Student: The target is the calcitonin gene-related peptide type 1 receptor, with this sequence: MAQAEEEGFNQTELGVTRNKIMTAQYECYQKIMQDPIQQGEGLYCNRTWDGWLCWNDVAAGTESMQYCPDYFQDFDPSEKVTKICDQDGNWFRHPYSNRTWTNYTLCNNSTHEKVKVCSNCELKSALDFKTAQ

The starting minibinder is: SNNLTPAQKKREEERASSHADFAEEFVEEVKENMEDTDSPAEKAKMKKLLQQFQKLMEKALKRMEKLGSSVAKKVKKVIKKIKKVIKKLSQ

Computed backbone of the complex, before any changes:
Amino acid sequence: MAQAEEEGFNQTELGVTRNKIMTAQYECYQKIMQDPIQQGEGLYCNRTWDGWLCWNDVAAGTESMQYCPDYFQDFDPSEKVTKICDQDGNWFRHPYSNRTWTNYTLCNNSTHEKVKVCSNCELKSALDFKTAQ
Amino acid sequence: SNNLTPAQKKREEERASSHADFAEEFVEEVKENMEDTDSPAEKAKMKKLLQQFQKLMEKALKRMEKLGSSVAKKVKKVIKKIKKVIKKLSQ
Repeated sequence: MAQAEEEGFNQTELGVTRNKIMTAQYECYQKIMQDPIQQGEGLYCNRTWDGWLCWNDVAAGTESMQYCPDYFQDFDPSEKVTKICDQDGNWFRHPYSNRTWTNYTLCNNSTHEKVKVCSNCELKSALDFKTAQ
Repeated sequence: SNNLTPAQKKREEERASSHADFAEEFVEEVKENMEDTDSPAEKAKMKKLLQQFQKLMEKALKRMEKLGSSVAKKVKKVIKKIKKVIKKLSQ
């Protein structure tokens, strides 16, 4: 869903944001396909694209972190995004949606009320749990 | 020669299946977005990215066929979807 009705954005800004995300998604896939076969033992969560960021293989029971992406003006690029690999080697699923979920809640510094943020919206409202997919 | 263990082969197949799921998700994302744009420049960029994806998936297909993996069929299906969307973006 593209949006909080596009208020506060013009169409050029939405197109630039969409292109940044699609380029990052392509680069993620390219990296996933080029990396060598891992030969370690133990359970892992496999590399994945979460809708905004690319996540590497991580061992089961690990909380992985990255900086917030620069897609939106109201994201603080100095804050962190986290994604949990559970002990069974599965990426964490949010209990309400039962979908794999990445925690972007710190990226918007406006006290985490999870109001709508902006609209590609989903991209912005991914803070509301429904658009990170 | 150096062969993968059964566990290593299983892990590689699971990874390839996840890659095919990822590629299919990307194809669906492009399909959803191409209806929302009138810009020829954005459509050209989508087409170029899909053409690059097609080449990468074709390399992945060869790898899955070399392993003798049933995941090769899944990768073939994704390649067909990519080609259909590229054709639509060319209209």

Tutor: The structures and binding effects here are model predictions, so experiments might show something different.

Student: What does E42Y do in the binder's second helix?

Tutor: It is predicted to bind worse. E42 forms a salt bridge with target R18, whereas the tyrosine design cannot be placed reliably on the target. Losing the charge pair is a plausible cause. The starting design remains the template, the best so far, on which each change is made.

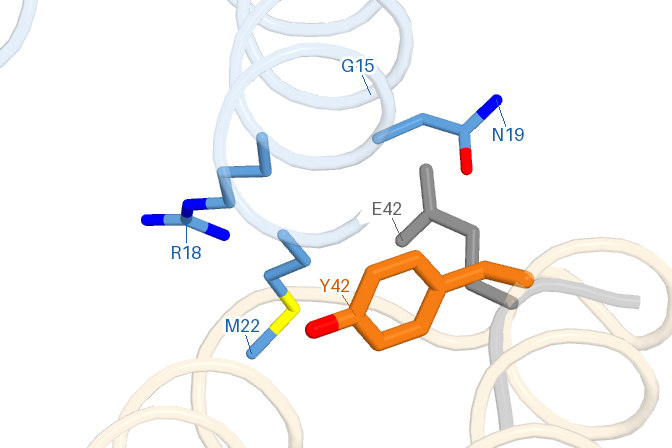
E42Y is shown with the old side chain in gray, the new one in orange, and target G15, R18, N19 and M22 in blue. Dashes in these pictures mark polar contacts in a single prediction; the discussion ignores those that don't recur across predictions.

Student: What about R11H, in the first helix?

Tutor: Predicted binding is essentially unchanged. R11 rests against target Q38, while histidine finds no lasting partner, so that loop contact seems to contribute little. The template keeps R11.

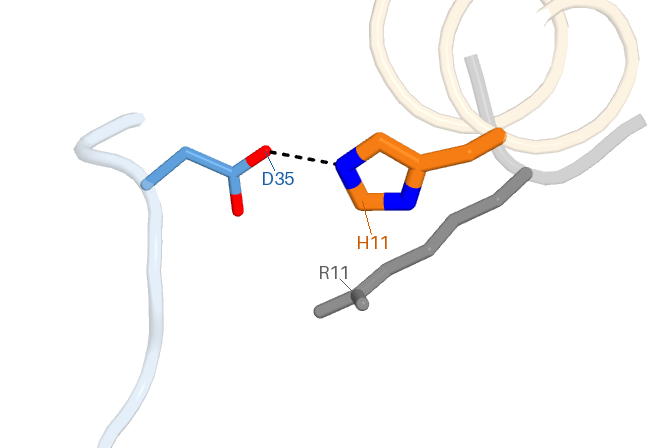
R11H is shown near target D35, with the old binder laid onto the new pose.

Student: And H19I, further along that helix?

Tutor: It comes out level in the prediction and is not kept. Histidine touches target I32 and M33; isoleucine touches Y29 and M33 in a shifted pose. Binder R11 and R15 gain contacts while F26, N33 and M46 lose some, and these effects may cancel.

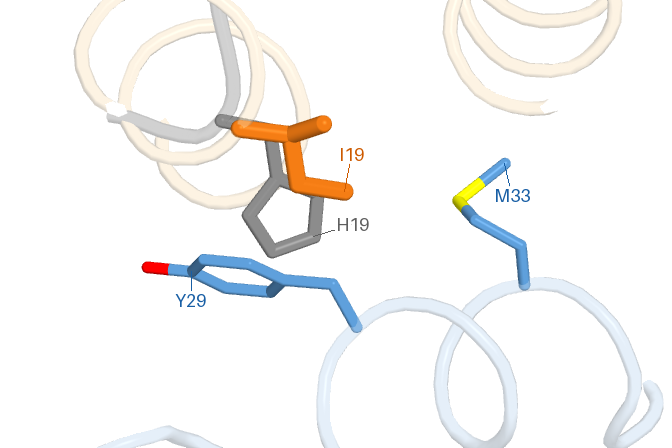
H19I is shown with target Y29 and M33, with the old binder laid onto the new pose.

Student: How does H19V compare with the template?

Tutor: The calculation has no clear preference, so H19 stays. Valine also meets target Y29 and M33, and the pose again shifts, with the same losses but new contacts to target I37, R47 and the M33 backbone. Neither branched hydrophobic residue offers an evident advantage here.

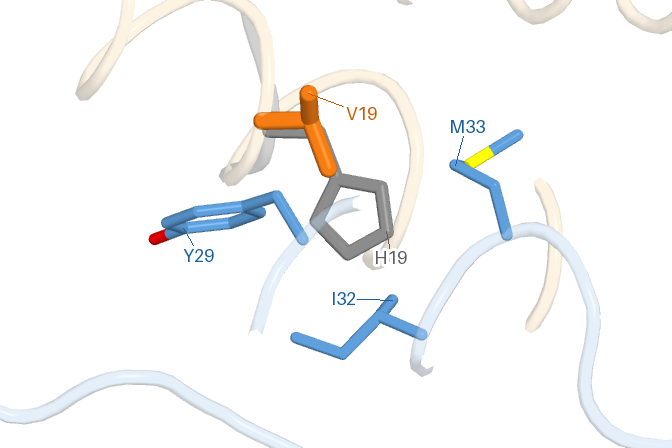
H19V is shown with target Y29, I32 and M33, with the old binder laid onto the new pose.

Student: What happens with E42K?

Tutor: This design underperforms in silico. Lysine puts a positive charge where glutamate paired with target R18, and no dependable pose emerges. Repulsion may contribute, but neutral tyrosine also falls behind, so the missing acid is the simpler inference.

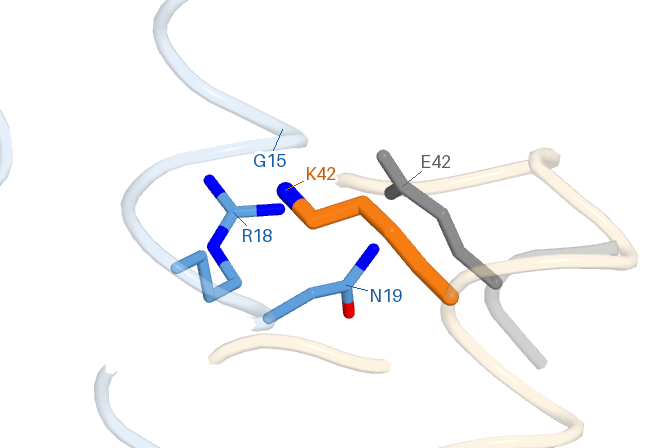
E42K is overlaid on the template's pose beside target G15, R18 and N19.

Student: How does F53Y fare, in the second helix?

Tutor: The calculation disfavors it. F53 lies against target Y26 and Y29, and with tyrosine the binder's placement becomes uncertain. The added hydroxyl may be hard to accommodate against those rings, since it needs both room and a hydrogen-bond partner.

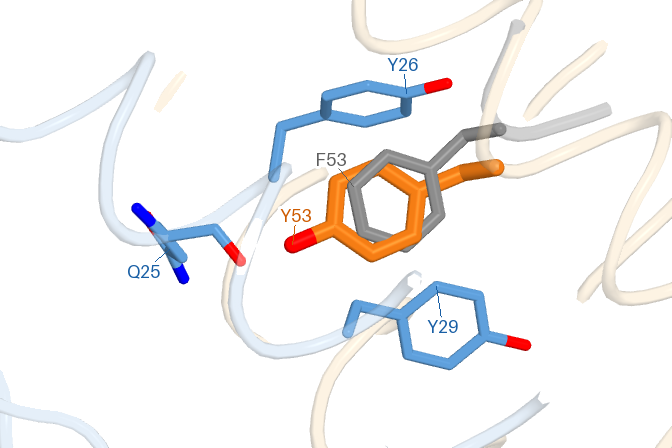
F53Y is overlaid on the template's pose beside target Q25, Y26 and Y29.

Student: What does R15E, a charge reversal in the first helix, do?

Tutor: It leaves predicted binding about where it was. R15 sits near the like charge of target R47, while glutamate touches target I37. Removing a possible repulsion sounds helpful, but the contacts don't explain why it brings no gain. R15 stays.

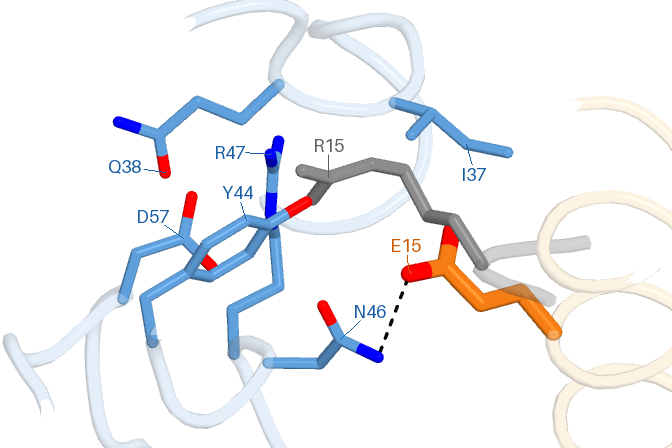
R15E is shown with target residues including I37, Q38, N46 and R47.

Student: And E14F, next door?

Tutor: It ties with the template in silico and is set aside. Neither side chain makes steady contact with the target, and a hydrophobic ring presumably adds little without a surface to cover.

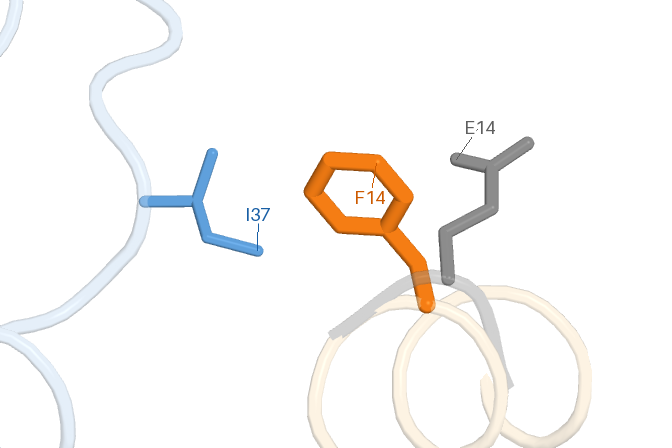
E14F is shown with target I37, with the old binder laid onto the new pose.

Student: What about Q52I, in the second helix?

Tutor: Predicted binding is reduced. Q52 leans on target Y26, and the isoleucine design has no trustworthy pose. A flexible glutamine may fit along that ring in a way that a side chain branched near the backbone cannot.

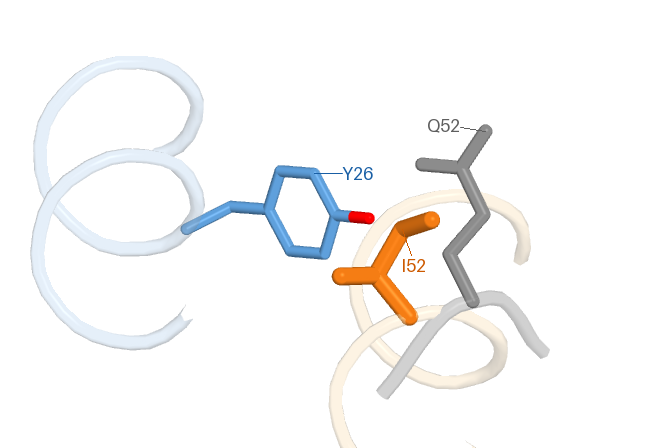
Q52I is overlaid on the template's pose beside target Y26.

Student: How does E42R turn out?

Tutor: It comes out behind in the prediction. Arginine cannot replace the salt bridge to target R18, and the complex is again uncertain. Tyrosine, lysine and arginine all point to the value of a negative charge here in this template.

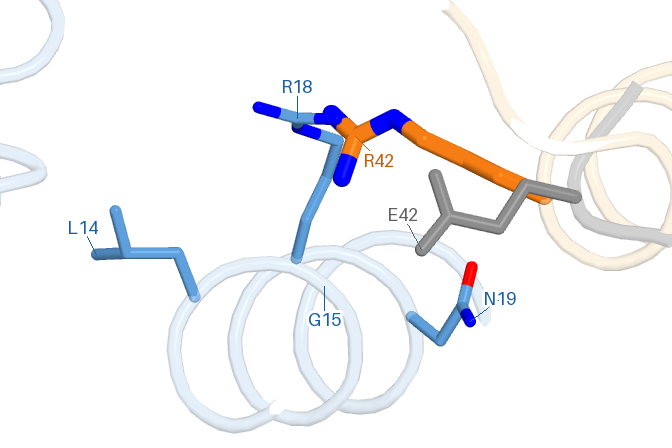
E42R is overlaid on the template's pose beside target L14, G15, R18 and N19.

Student: And E12Q, in the first helix?

Tutor: It is predicted to bind about as well as the template, which stays. Both residues touch target I37, and binder R15 adds a contact with target N46. This glutamate's charge appears dispensable.

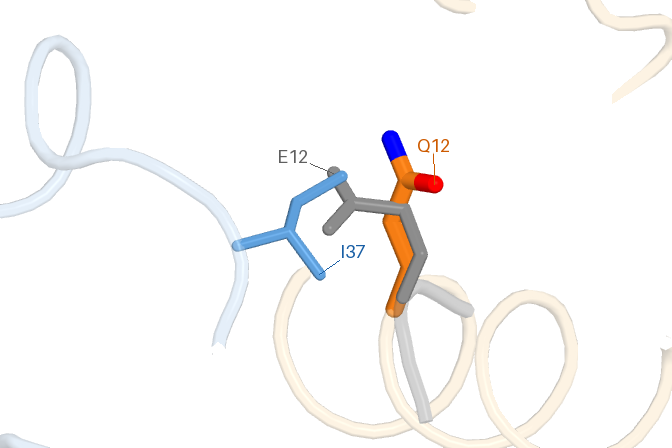
E12Q is shown with target I37.

Student: What does F53S do?

Tutor: It is disfavored by the calculation. Serine removes the ring that met target Y26 and Y29, leaving no reliable pose. Together with the tyrosine design, this suggests that the position suits a large side chain without a polar tip.

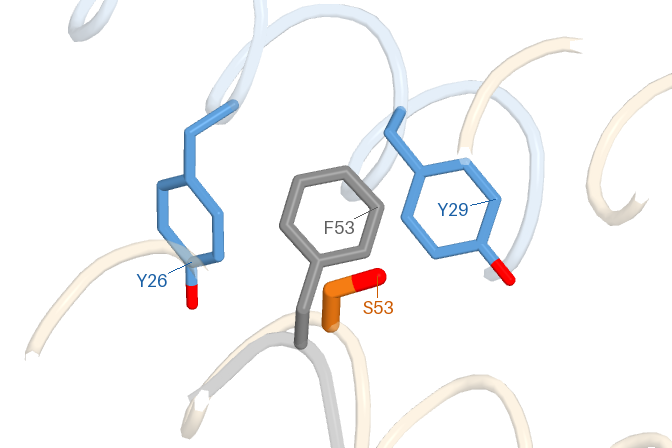
F53S is overlaid on the template's pose beside target Y26 and Y29.

Student: What about A23I, in the first helix?

Tutor: That design is predicted to bind worse. Alanine sits against target Y29, while the isoleucine design cannot be positioned with confidence. There may be room for little more than a methyl group.

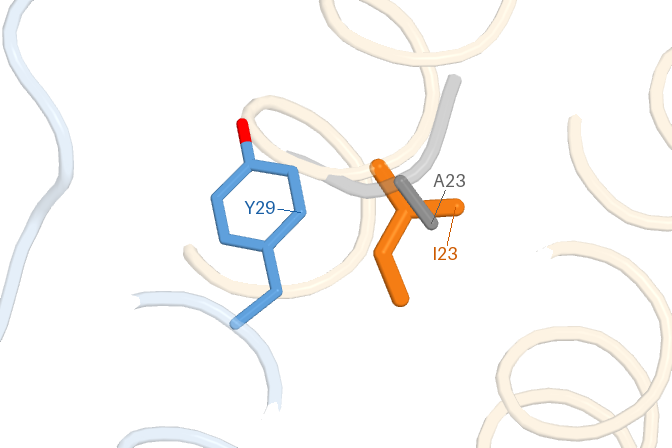
A23I is shown with target Y29.

Student: How does M46E fare, in the second helix?

Tutor: Predicted binding is about the same, and M46 stays. Methionine touches target M22 and glutamate has no stable contact, so this particular hydrophobic contact seems to carry little weight.

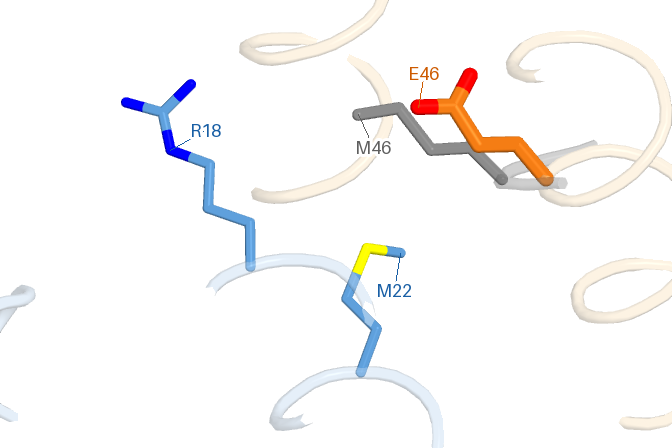
M46E is shown with target R18 and M22.

Student: And F22I, in the first helix?

Tutor: The calculation neither favors nor disfavors it. Binder F22 meets target C28, Y29 and W49, whereas isoleucine only grazes I32. Binder R15 picks up target I37, but the contacts don't fully explain why losing the ring costs so little. The template keeps F22.

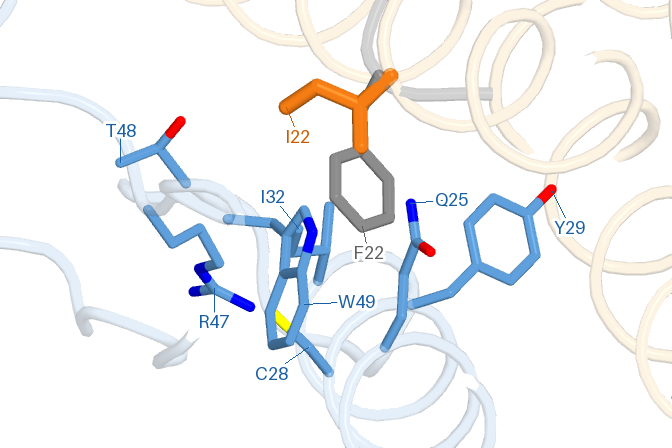
F22I is shown with target residues including C28, Y29, I32 and W49.

Student: What happens with F26N, one turn along?

Tutor: Predicted binding is sharply reduced. Binder F26 lies across target M22 and Q25, and the asparagine design has no dependable pose. A small polar amide probably cannot replace the broad nonpolar surface that the ring presents to the target helix.

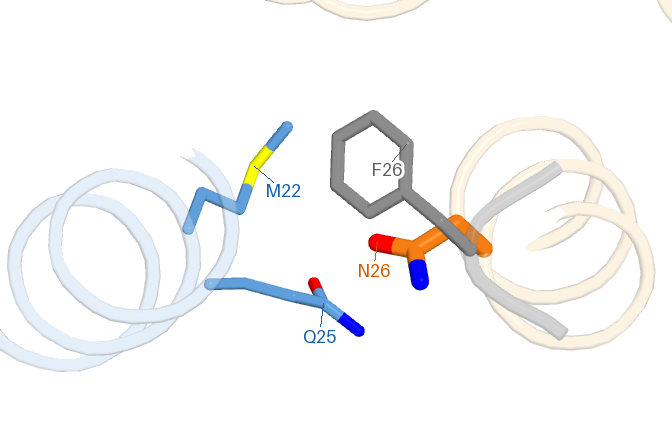
F26N is shown with target M22 and Q25.

Student: What about L49M, in the second helix?

Tutor: It comes out far ahead in the prediction and becomes the template. Leucine contacts target M22 and Y26; methionine contacts T23 and Y26, and the pose shifts. Binder R15 now hydrogen-bonds to the backbone of target M33 and touches I37, while binder E29 reaches target M22. Binder E12, H19 and L56 lose their contacts with target I37, I32 and Q30, respectively. The flexible, unbranched side chain may let the helices settle differently, so the benefit could be spread across the interface.

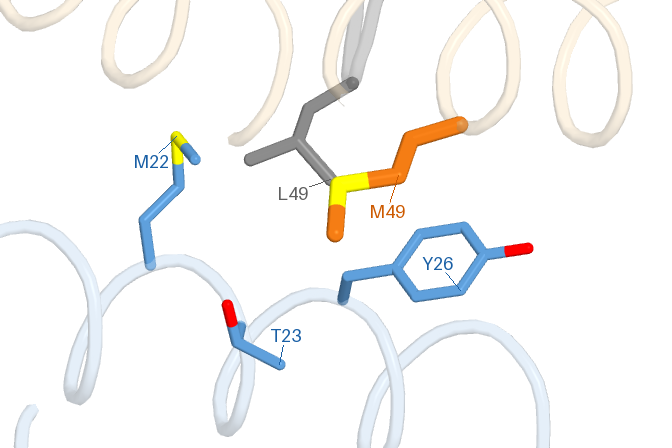
L49M is shown with target M22, T23 and Y26.

Student: How does F22L do on that template?

Tutor: It underperforms by a wide margin in silico, so F22 stays. In this pose both side chains touch target Y29 and I32. Elsewhere, binder H19 gains contact with target I32, including a backbone hydrogen bond, and binder F53 meets target M33. However, binder R15 loses its hydrogen bond to target M33, and binder E29 and N33 come away from target M22. The ring may support this particular arrangement, which would fit isoleucine being tolerated on the earlier template.

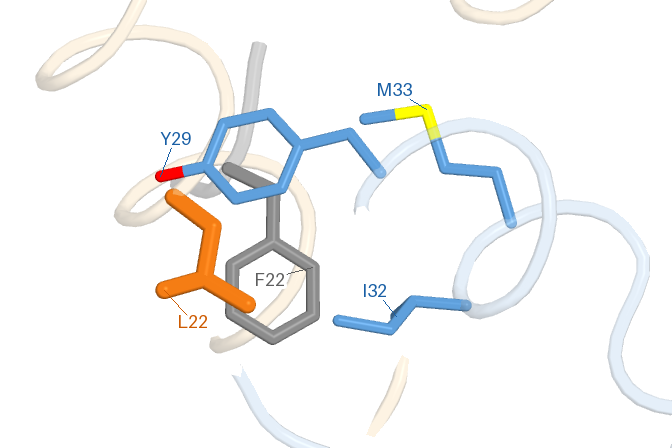
F22L is shown with target Y29, I32 and M33.

Student: And E29T, in the first helix?

Tutor: Predicted binding is improved, and this design becomes the template. Threonine keeps glutamate's contacts with target M22 and Q25 and adds a hydrogen bond to Q25, although binder N33 loses touch with target R18. A short side chain with both a methyl and a hydroxyl plausibly suits this partly nonpolar, partly polar patch.

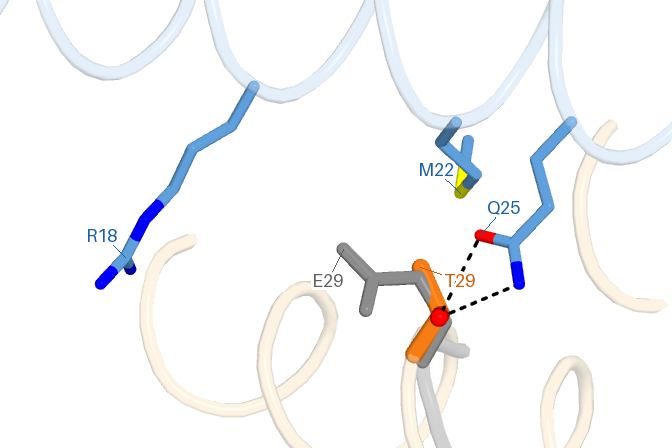
E29T is shown with target R18, M22 and Q25.

Student: Which design is best overall?

Tutor: L49M+E29T, which is predicted to bind far better than the start and has a confidently modelled interface. Its sequence is: SNNLTPAQKKREEERASSHADFAEEFVETVKENMEDTDSPAEKAKMKKMLQQFQKLMEKALKRMEKLGSSVAKKVKKVIKKIKKVIKKLSQ

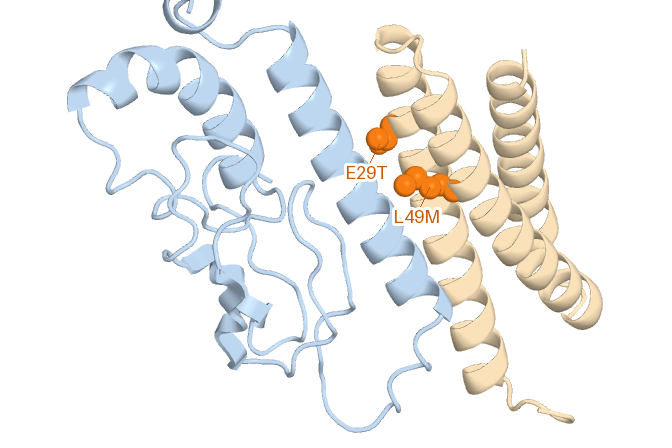
The whole complex is shown with the target in pale blue, the binder in pale orange, and the L49M+E29T side chains as orange spheres.

Student: So what does this target want from a binder?

Tutor: The predictions favor nonpolar cover for the target helix bearing M22, Y26, Y29 and M33. In the best design, binder F26 spans target M22, Q25, Y26 and Y29, binder F53 meets target Y26, Y29 and Q30, and binder F22 meets target Y29 and I32. Alongside those phenylalanines, the calculation prefers a flexible methionine at binder position 49 and a threonine at 29 that can hydrogen-bond to target Q25.

Polar contacts border this patch. Binder R15 hydrogen-bonds to the backbone of target M33 and D35, and binder E25 to target Y29. An acid near target R18 also seems useful: binder E42 supplies it at the start and D36 in the best design.

The predictions argue against polar replacements at binder positions 26 and 53, isoleucine in place of A23 or Q52, tyrosine or a positive charge at 42, and leucine at 22 once M49 is present. The changes tried at 11, 12, 14, 15, 19 and 46 make little difference to predicted binding on the starting template, though that tolerance may not survive a shift in pose.